# Mutating a minibinder against the chromophore lyase CpcS/CpeS

The target was the chromophore lyase CpcS/CpeS from Cyanophyceae.

Target sequence: MTISDFFQHRAGTWASQRTSHHLIIKKSESGKSEIKVEFLEANTPDVTALCQEYNFDPTQAICGAKVTWDGSMEWDKGEDKHQGSTIIVAIAEGENIQSGKLLRQQGYAEKAPVVGRYVMGEDGVLSLITEYGTLYSEEKLWFPRPNVCMRAGITIGMSNVASYCTEIRKAT

Starting binder sequence: GFEEILKTTVDLVKAGKKREAKRLLKAAIKAGKVDTEKMIEIYKALRKVASPRTAIEFYHLFMSYI

Every structure and every effect on binding described here was predicted by a model, and none was measured.

## Trial 1: H60Y

H60Y came out behind the starting design in the prediction. It put a larger aromatic ring on the binder's helix 4, but the model could not place either version reliably on the target, so no contact explained the difference.

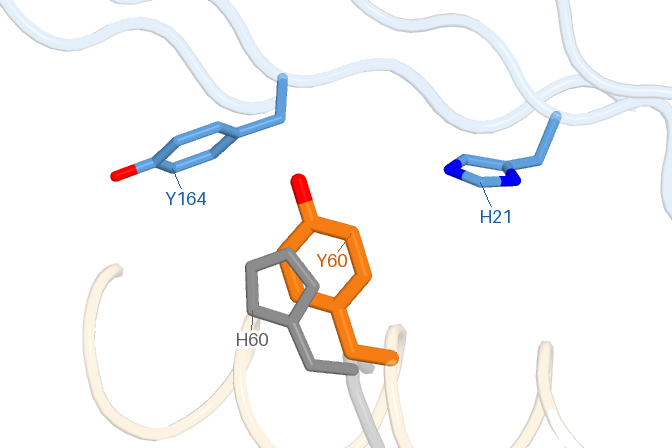
H60Y, with the old side chain in gray, the new one in orange, and target H21 and Y164 in blue. Here and below, any dashes link polar atoms that lie close in one sampled model; some don't hold up in repeat predictions, and the text doesn't count them.

## Trial 2: A28S/D35N/R47Y

A28S/D35N/R47Y ranked lower than the start, which remained the baseline. The mutations added a hydroxyl to helix 2, neutralized a loop carboxylate and replaced a positive charge on helix 3 with an aromatic ring. The binder's placement stayed too uncertain to interpret.

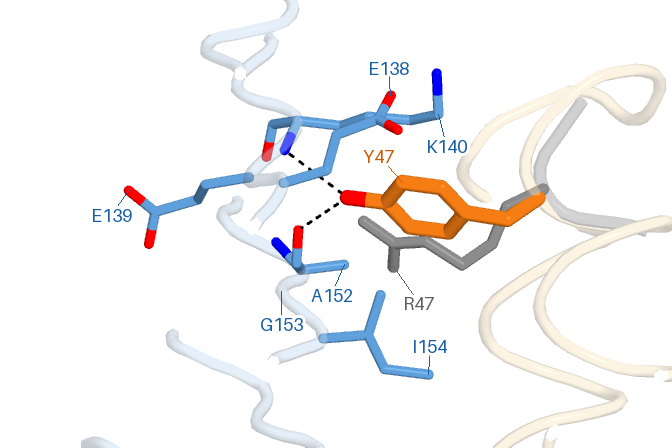
R47Y with target residues including E138, K140 and I154.

## Trial 3: K44I/P52R/I56V

Predicted affinity was lower with K44I/P52R/I56V. Helix 3 lost a charge, while helix 4 gained one and had a hydrophobic side chain shortened. Again there were no dependable contacts to compare.

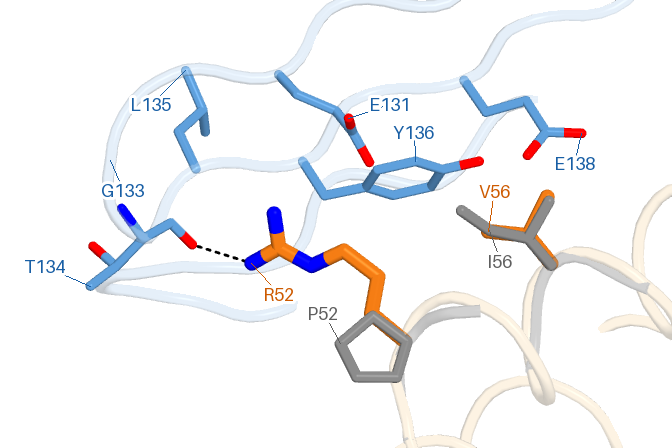
P52R and I56V with target residues including E131, Y136 and E138.

## Trial 4: K38G/K48E/P52A

K38G/K48E/P52A was less likely to bind, by the model. It removed two lysines from helix 3 and the proline at the start of helix 4. Glycine tends to destabilize helices, but without a trustworthy complex the cause remained open.

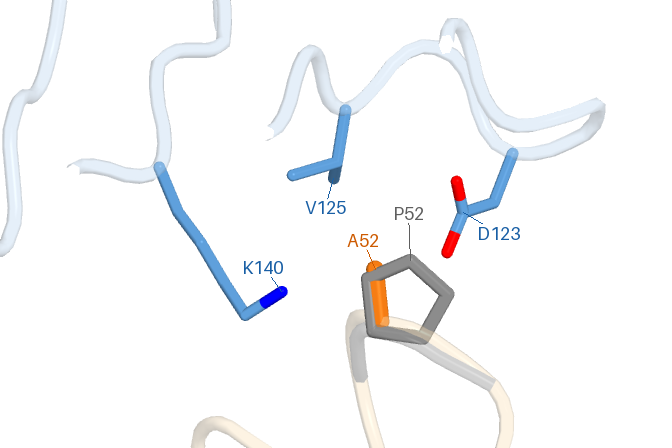
P52A with target D123, V125 and K140.

## Trial 5: F62L

F62L ranked far higher and became the baseline. The model now settled on a binding arrangement, with helices 3 and 4 lying against the target's strands. Yet binder L62, on helix 4, made no consistent contact with the target. The effect was therefore probably indirect: a leucine in place of the bulkier phenylalanine may have let the helices pack together differently and present a better surface.

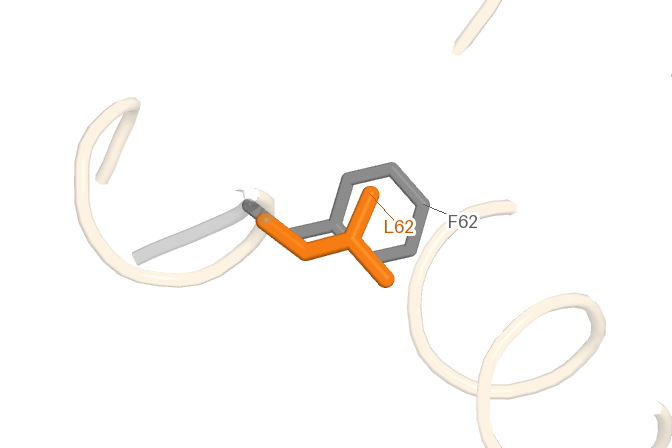
F62L, with no target residue near enough to be drawn.

## Trial 6: K38E/H60Y/L62F

K38E/H60Y/L62F fell far behind the baseline in the prediction. Binder K38 and L62 had made no lasting target contacts, and H60 had only grazed target Y164, yet the defined arrangement disappeared. Undoing F62L was the likeliest cause, although the other mutations could have contributed.

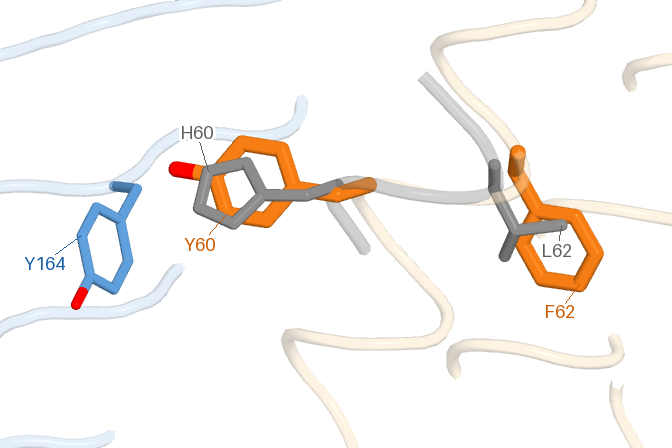
H60Y and L62F with target Y164.

## Trial 7: Y43H/K44F/Y59H

With Y43H/K44F/Y59H, predicted affinity was much lower. On helix 3, binder Y43 had rested against target I154 and A162, and K44 against target Y136 and I154. On helix 4, Y59 had nestled among target H21, A162 and Y164, hydrogen bonding to H21 and the A162 backbone. The variant could not be placed reliably, perhaps because the smaller, more polar histidines covered these surfaces poorly.

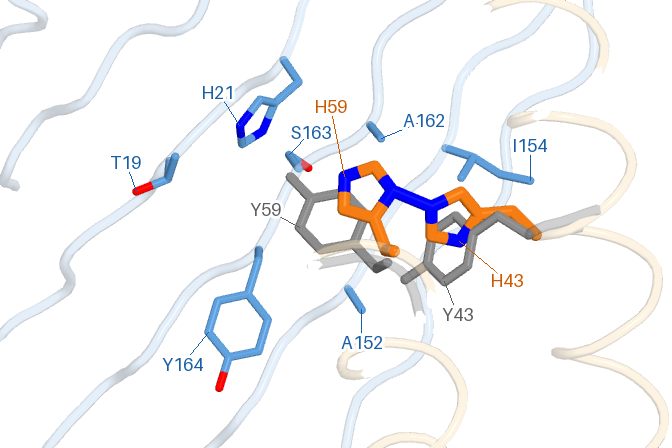
Y59H and Y43H with target residues including H21, I154, A162 and Y164.

## Trial 8: P52I/Y59L/M63L

P52I/Y59L/M63L ranked far lower, and its position on the target became uncertain. Binder P52 had sat against target V125 and W142, and M63 against target H21 and L23. All the replacements were hydrophobic, but leucine could supply neither the flat ring nor the hydrogen-bonding hydroxyl of binder Y59, which may account for part of the loss.

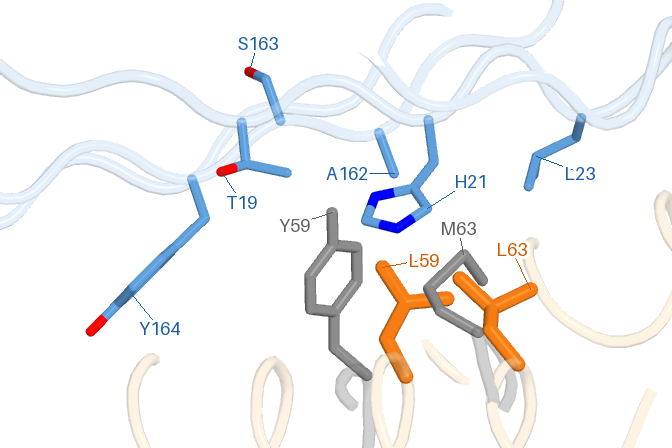
Y59L and M63L with target residues including H21, L23 and Y164.

## Trial 9: P52S

P52S came out behind in the prediction. The serine kept the contact with target V125, lost W142 and formed a hydrogen bond to K140. The binder also shifted: its R47 left target K140 and hydrogen bonded to target Y136, its R53 backbone bonded to target D123, and its K44 lost contact with target Y136 and I154. The added hydrogen bonds apparently did not repay the lost packing.

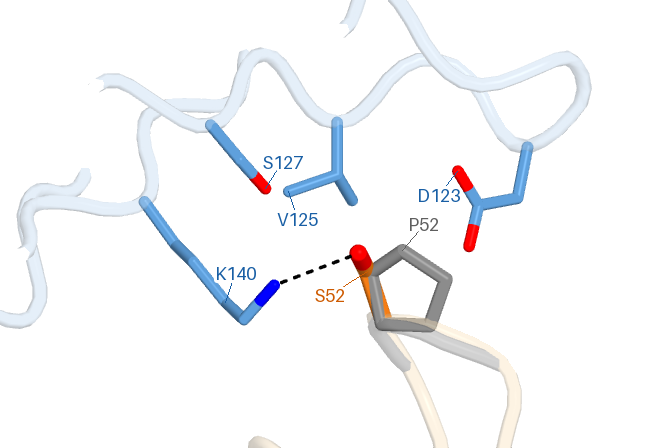
P52S with target D123, V125, S127 and K140.

## Trial 10: T36I/S51T/P52S

The model found T36I/S51T/P52S much less likely to bind and gave it no clear placement. Binder T36, on helix 3, had touched target L23, while loop residue S51 had no regular partner. Because P52S alone cost less, the added bulk at position 36, 51 or both probably deepened the loss.

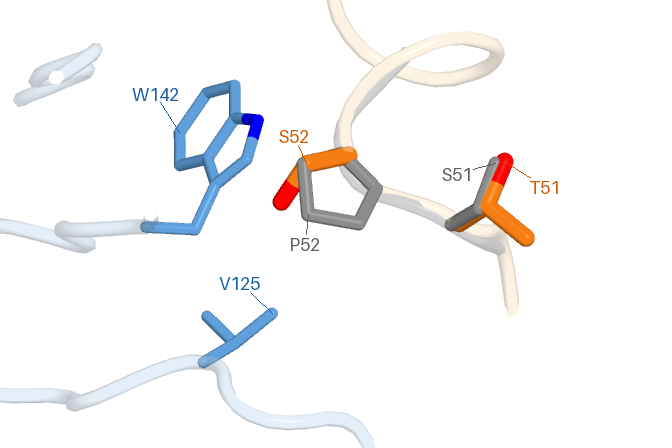
P52S and S51T with target V125 and W142.

## Trial 11: I40V/P52Y/M63S

Predicted affinity dropped sharply with I40V/P52Y/M63S. Binder I40, on helix 3, had covered a hydrophobic patch of target L23, I154 and I156, and M63 had also reached L23. Shortening both may have uncovered that patch, while tyrosine added considerable bulk at position 52. No reliable complex emerged to separate these effects.

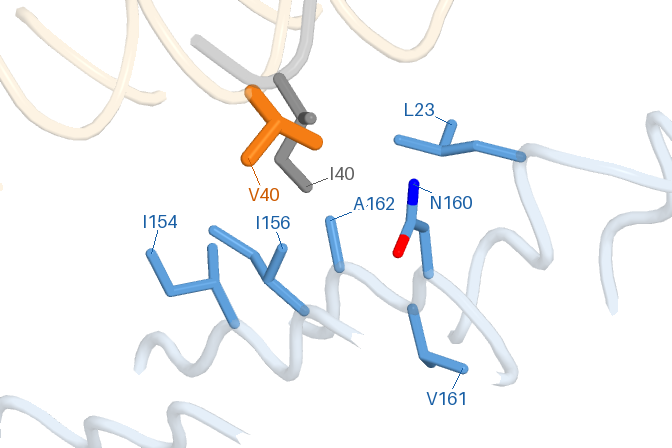
I40V with target residues including L23, I154 and I156.

## Trial 12: T36V/P52L/Y59V

T36V/P52L/Y59V ranked far below the baseline, with no settled arrangement. All three positions had touched the target. Valine resembles threonine in shape but is much smaller than tyrosine, so losing the packing and hydrogen bonds of binder Y59 was a plausible cause, though not an isolated one.

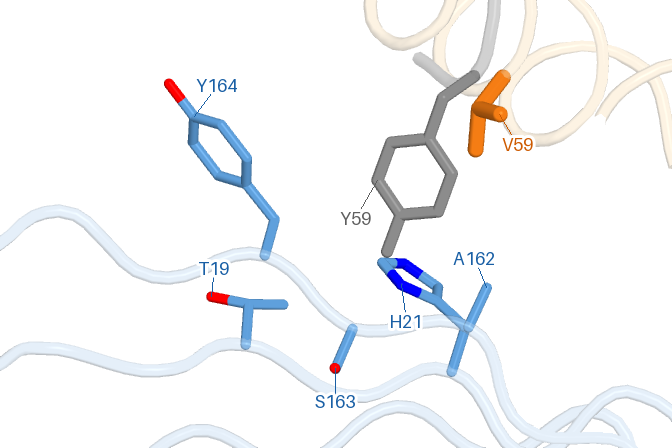
Y59V with target residues including H21, A162 and Y164.

## Trial 13: E37D/R47H/Y59Q

E37D/R47H/Y59Q came out far behind in the prediction. On helix 3, binder E37 had only brushed target N160. Binder R47, however, had formed a salt bridge with target E138, hydrogen bonded to the A152 backbone and lain against K140, G153 and I154. Histidine lacks arginine's reach and dependable charge, and glutamine lacks tyrosine's ring, so either could explain why the model no longer placed the binder with confidence.

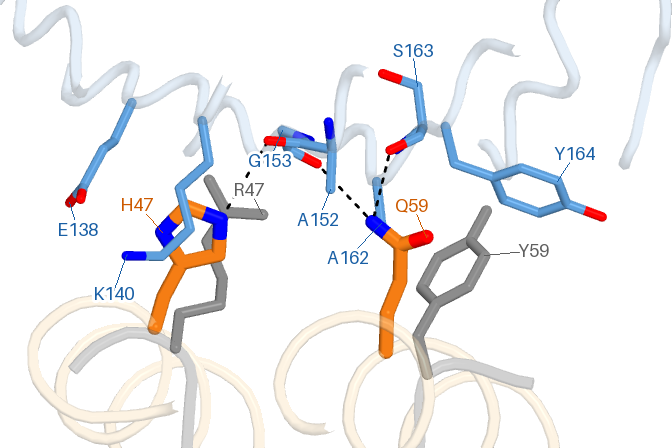
R47H and Y59Q with target residues including E138, K140, A162 and Y164.

## Trial 14: P52S/A55L/H60Y

P52S/A55L/H60Y ranked far higher, and these helix 4 mutations joined F62L in the baseline. Where binder H60 had merely skimmed target Y164, Y60 lay against W142, A152 and Y164, a largely aromatic surface suited to a larger ring. Binder S52 gave up target W142, kept V125 and hydrogen bonded to K140. Binder L55 lightly touched target E138 and K140, whereas alanine had made no consistent contact.

The binder shifted too. Its Y43 gained a hydrogen bond to target E138, and its R53 gained one to the target D123 backbone. Its R47 moved from target K140 to Y136, and its K44 left target Y136 and I154.

P52S alone had ranked lower, as had H60Y in the starting design. One reading is that Y60 covered the target W142 surface that proline had vacated, making the mutations complementary. A55L was never tested alone, however, so no single mutation could take the credit.

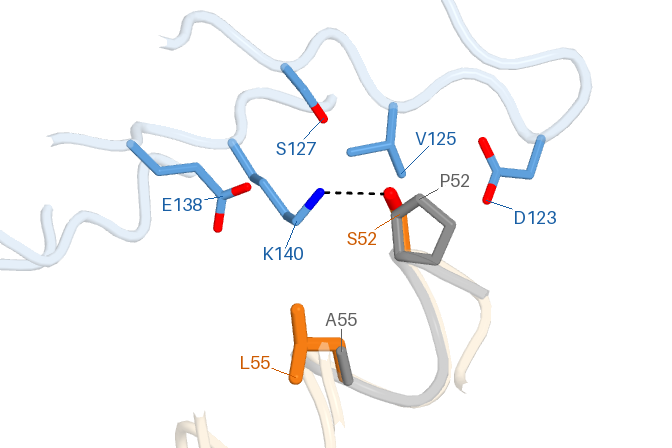
P52S and A55L with target residues including V125, E138 and K140.

## Trial 15: R47K/R53E/Y60H

R47K/R53E/Y60H was far less likely to bind than the new baseline, by the model, and lost its defined placement. Lysine shortened the side chain that had hydrogen bonded to target Y136, and histidine removed the tyrosine from the aromatic patch. Binder R53 had lain against target D123 and V125, so a glutamate there may have been repelled by the aspartate. Any of these could have mattered.

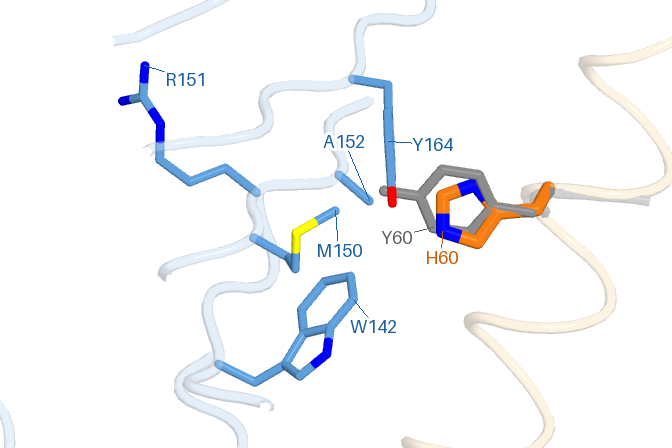
Y60H with target residues including W142, A152 and Y164.

## Trial 16: K44R

K44R left predicted affinity about the same and was not carried forward. Both long, positive side chains leaned on target I156, which suggested that either could serve. Binder R47 gained contact with target E138 but also came near the like charge of target R117.

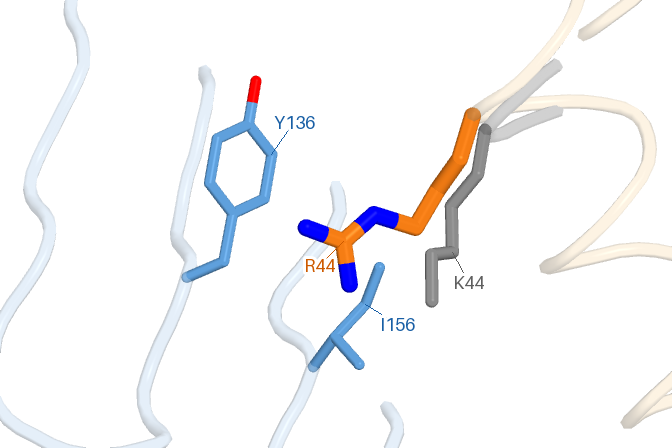
K44R with target Y136 and I156.

## Trial 17: R47L

R47L ranked far lower. Binder R47 had both rested on and hydrogen bonded to target Y136, and with leucine the model found no dependable arrangement. This single mutation isolated the position, suggesting that a shorter hydrophobic side chain could not replace arginine's reach and charged, hydrogen-bonding tip.

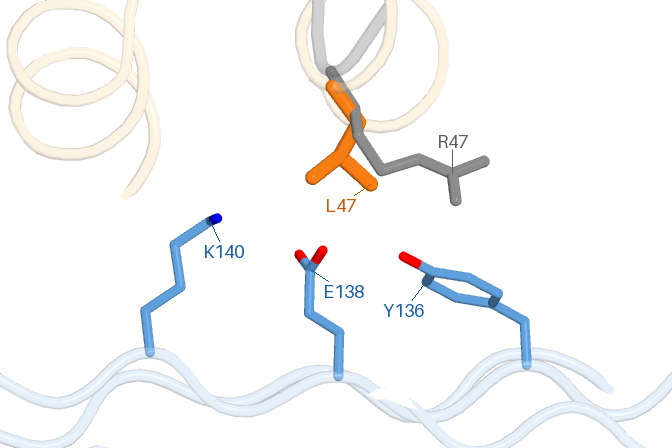
R47L with target Y136, E138 and K140.

## The resulting design

The best design came from trial 14. It carried P52S/A55L/H60Y/F62L and came out far ahead of the start in the prediction, with a confidently modelled interface.

Final sequence: GFEEILKTTVDLVKAGKKREAKRLLKAAIKAGKVDTEKMIEIYKALRKVASSRTLIEFYYLLMSYI

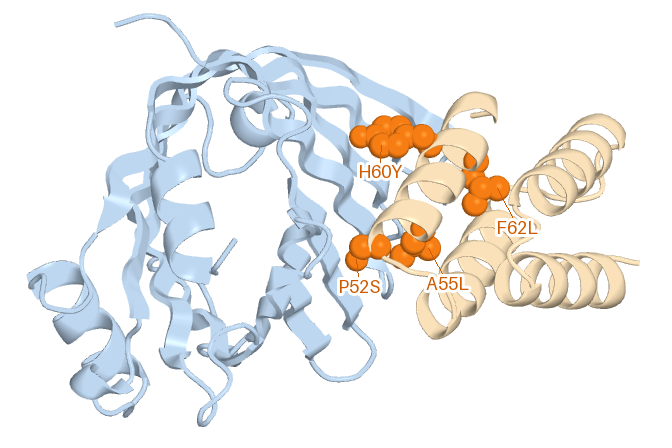
The whole final complex, with the target pale blue, the binder pale orange and the side chains that differ from the start as orange spheres.

## What this target wants from a binder

The predictions favored aromatic and hydrophobic side chains laid across the target's strands. On binder helix 4, tyrosines at 59 and 60 shared target A152 and Y164, with Y59 hydrogen bonding to the backbone of target G153 and S163, and Y60 reaching target W142. Binder I56 covered target V125, K140 and W142, while M63 and the terminal I66 met target H21. On helix 3, T36 and I40 covered target L23, and I40 and a lysine or arginine at 44 met target I156.

The favored polar contacts ran from binder Y43 to target E138, from R47 to target Y136, from S52 to target K140, and from T36 and R53 to the target backbone. Serine at 52 was favored only alongside L55 and Y60. Away from the interface, the model strongly preferred leucine to phenylalanine at 62.

The predictions argued most directly against restoring F62 or putting leucine at 47. They also disfavored every variant that replaced Y43 or Y59, shortened I40 or M63, or reversed the charge of R53, although those mutations were tested only in combinations.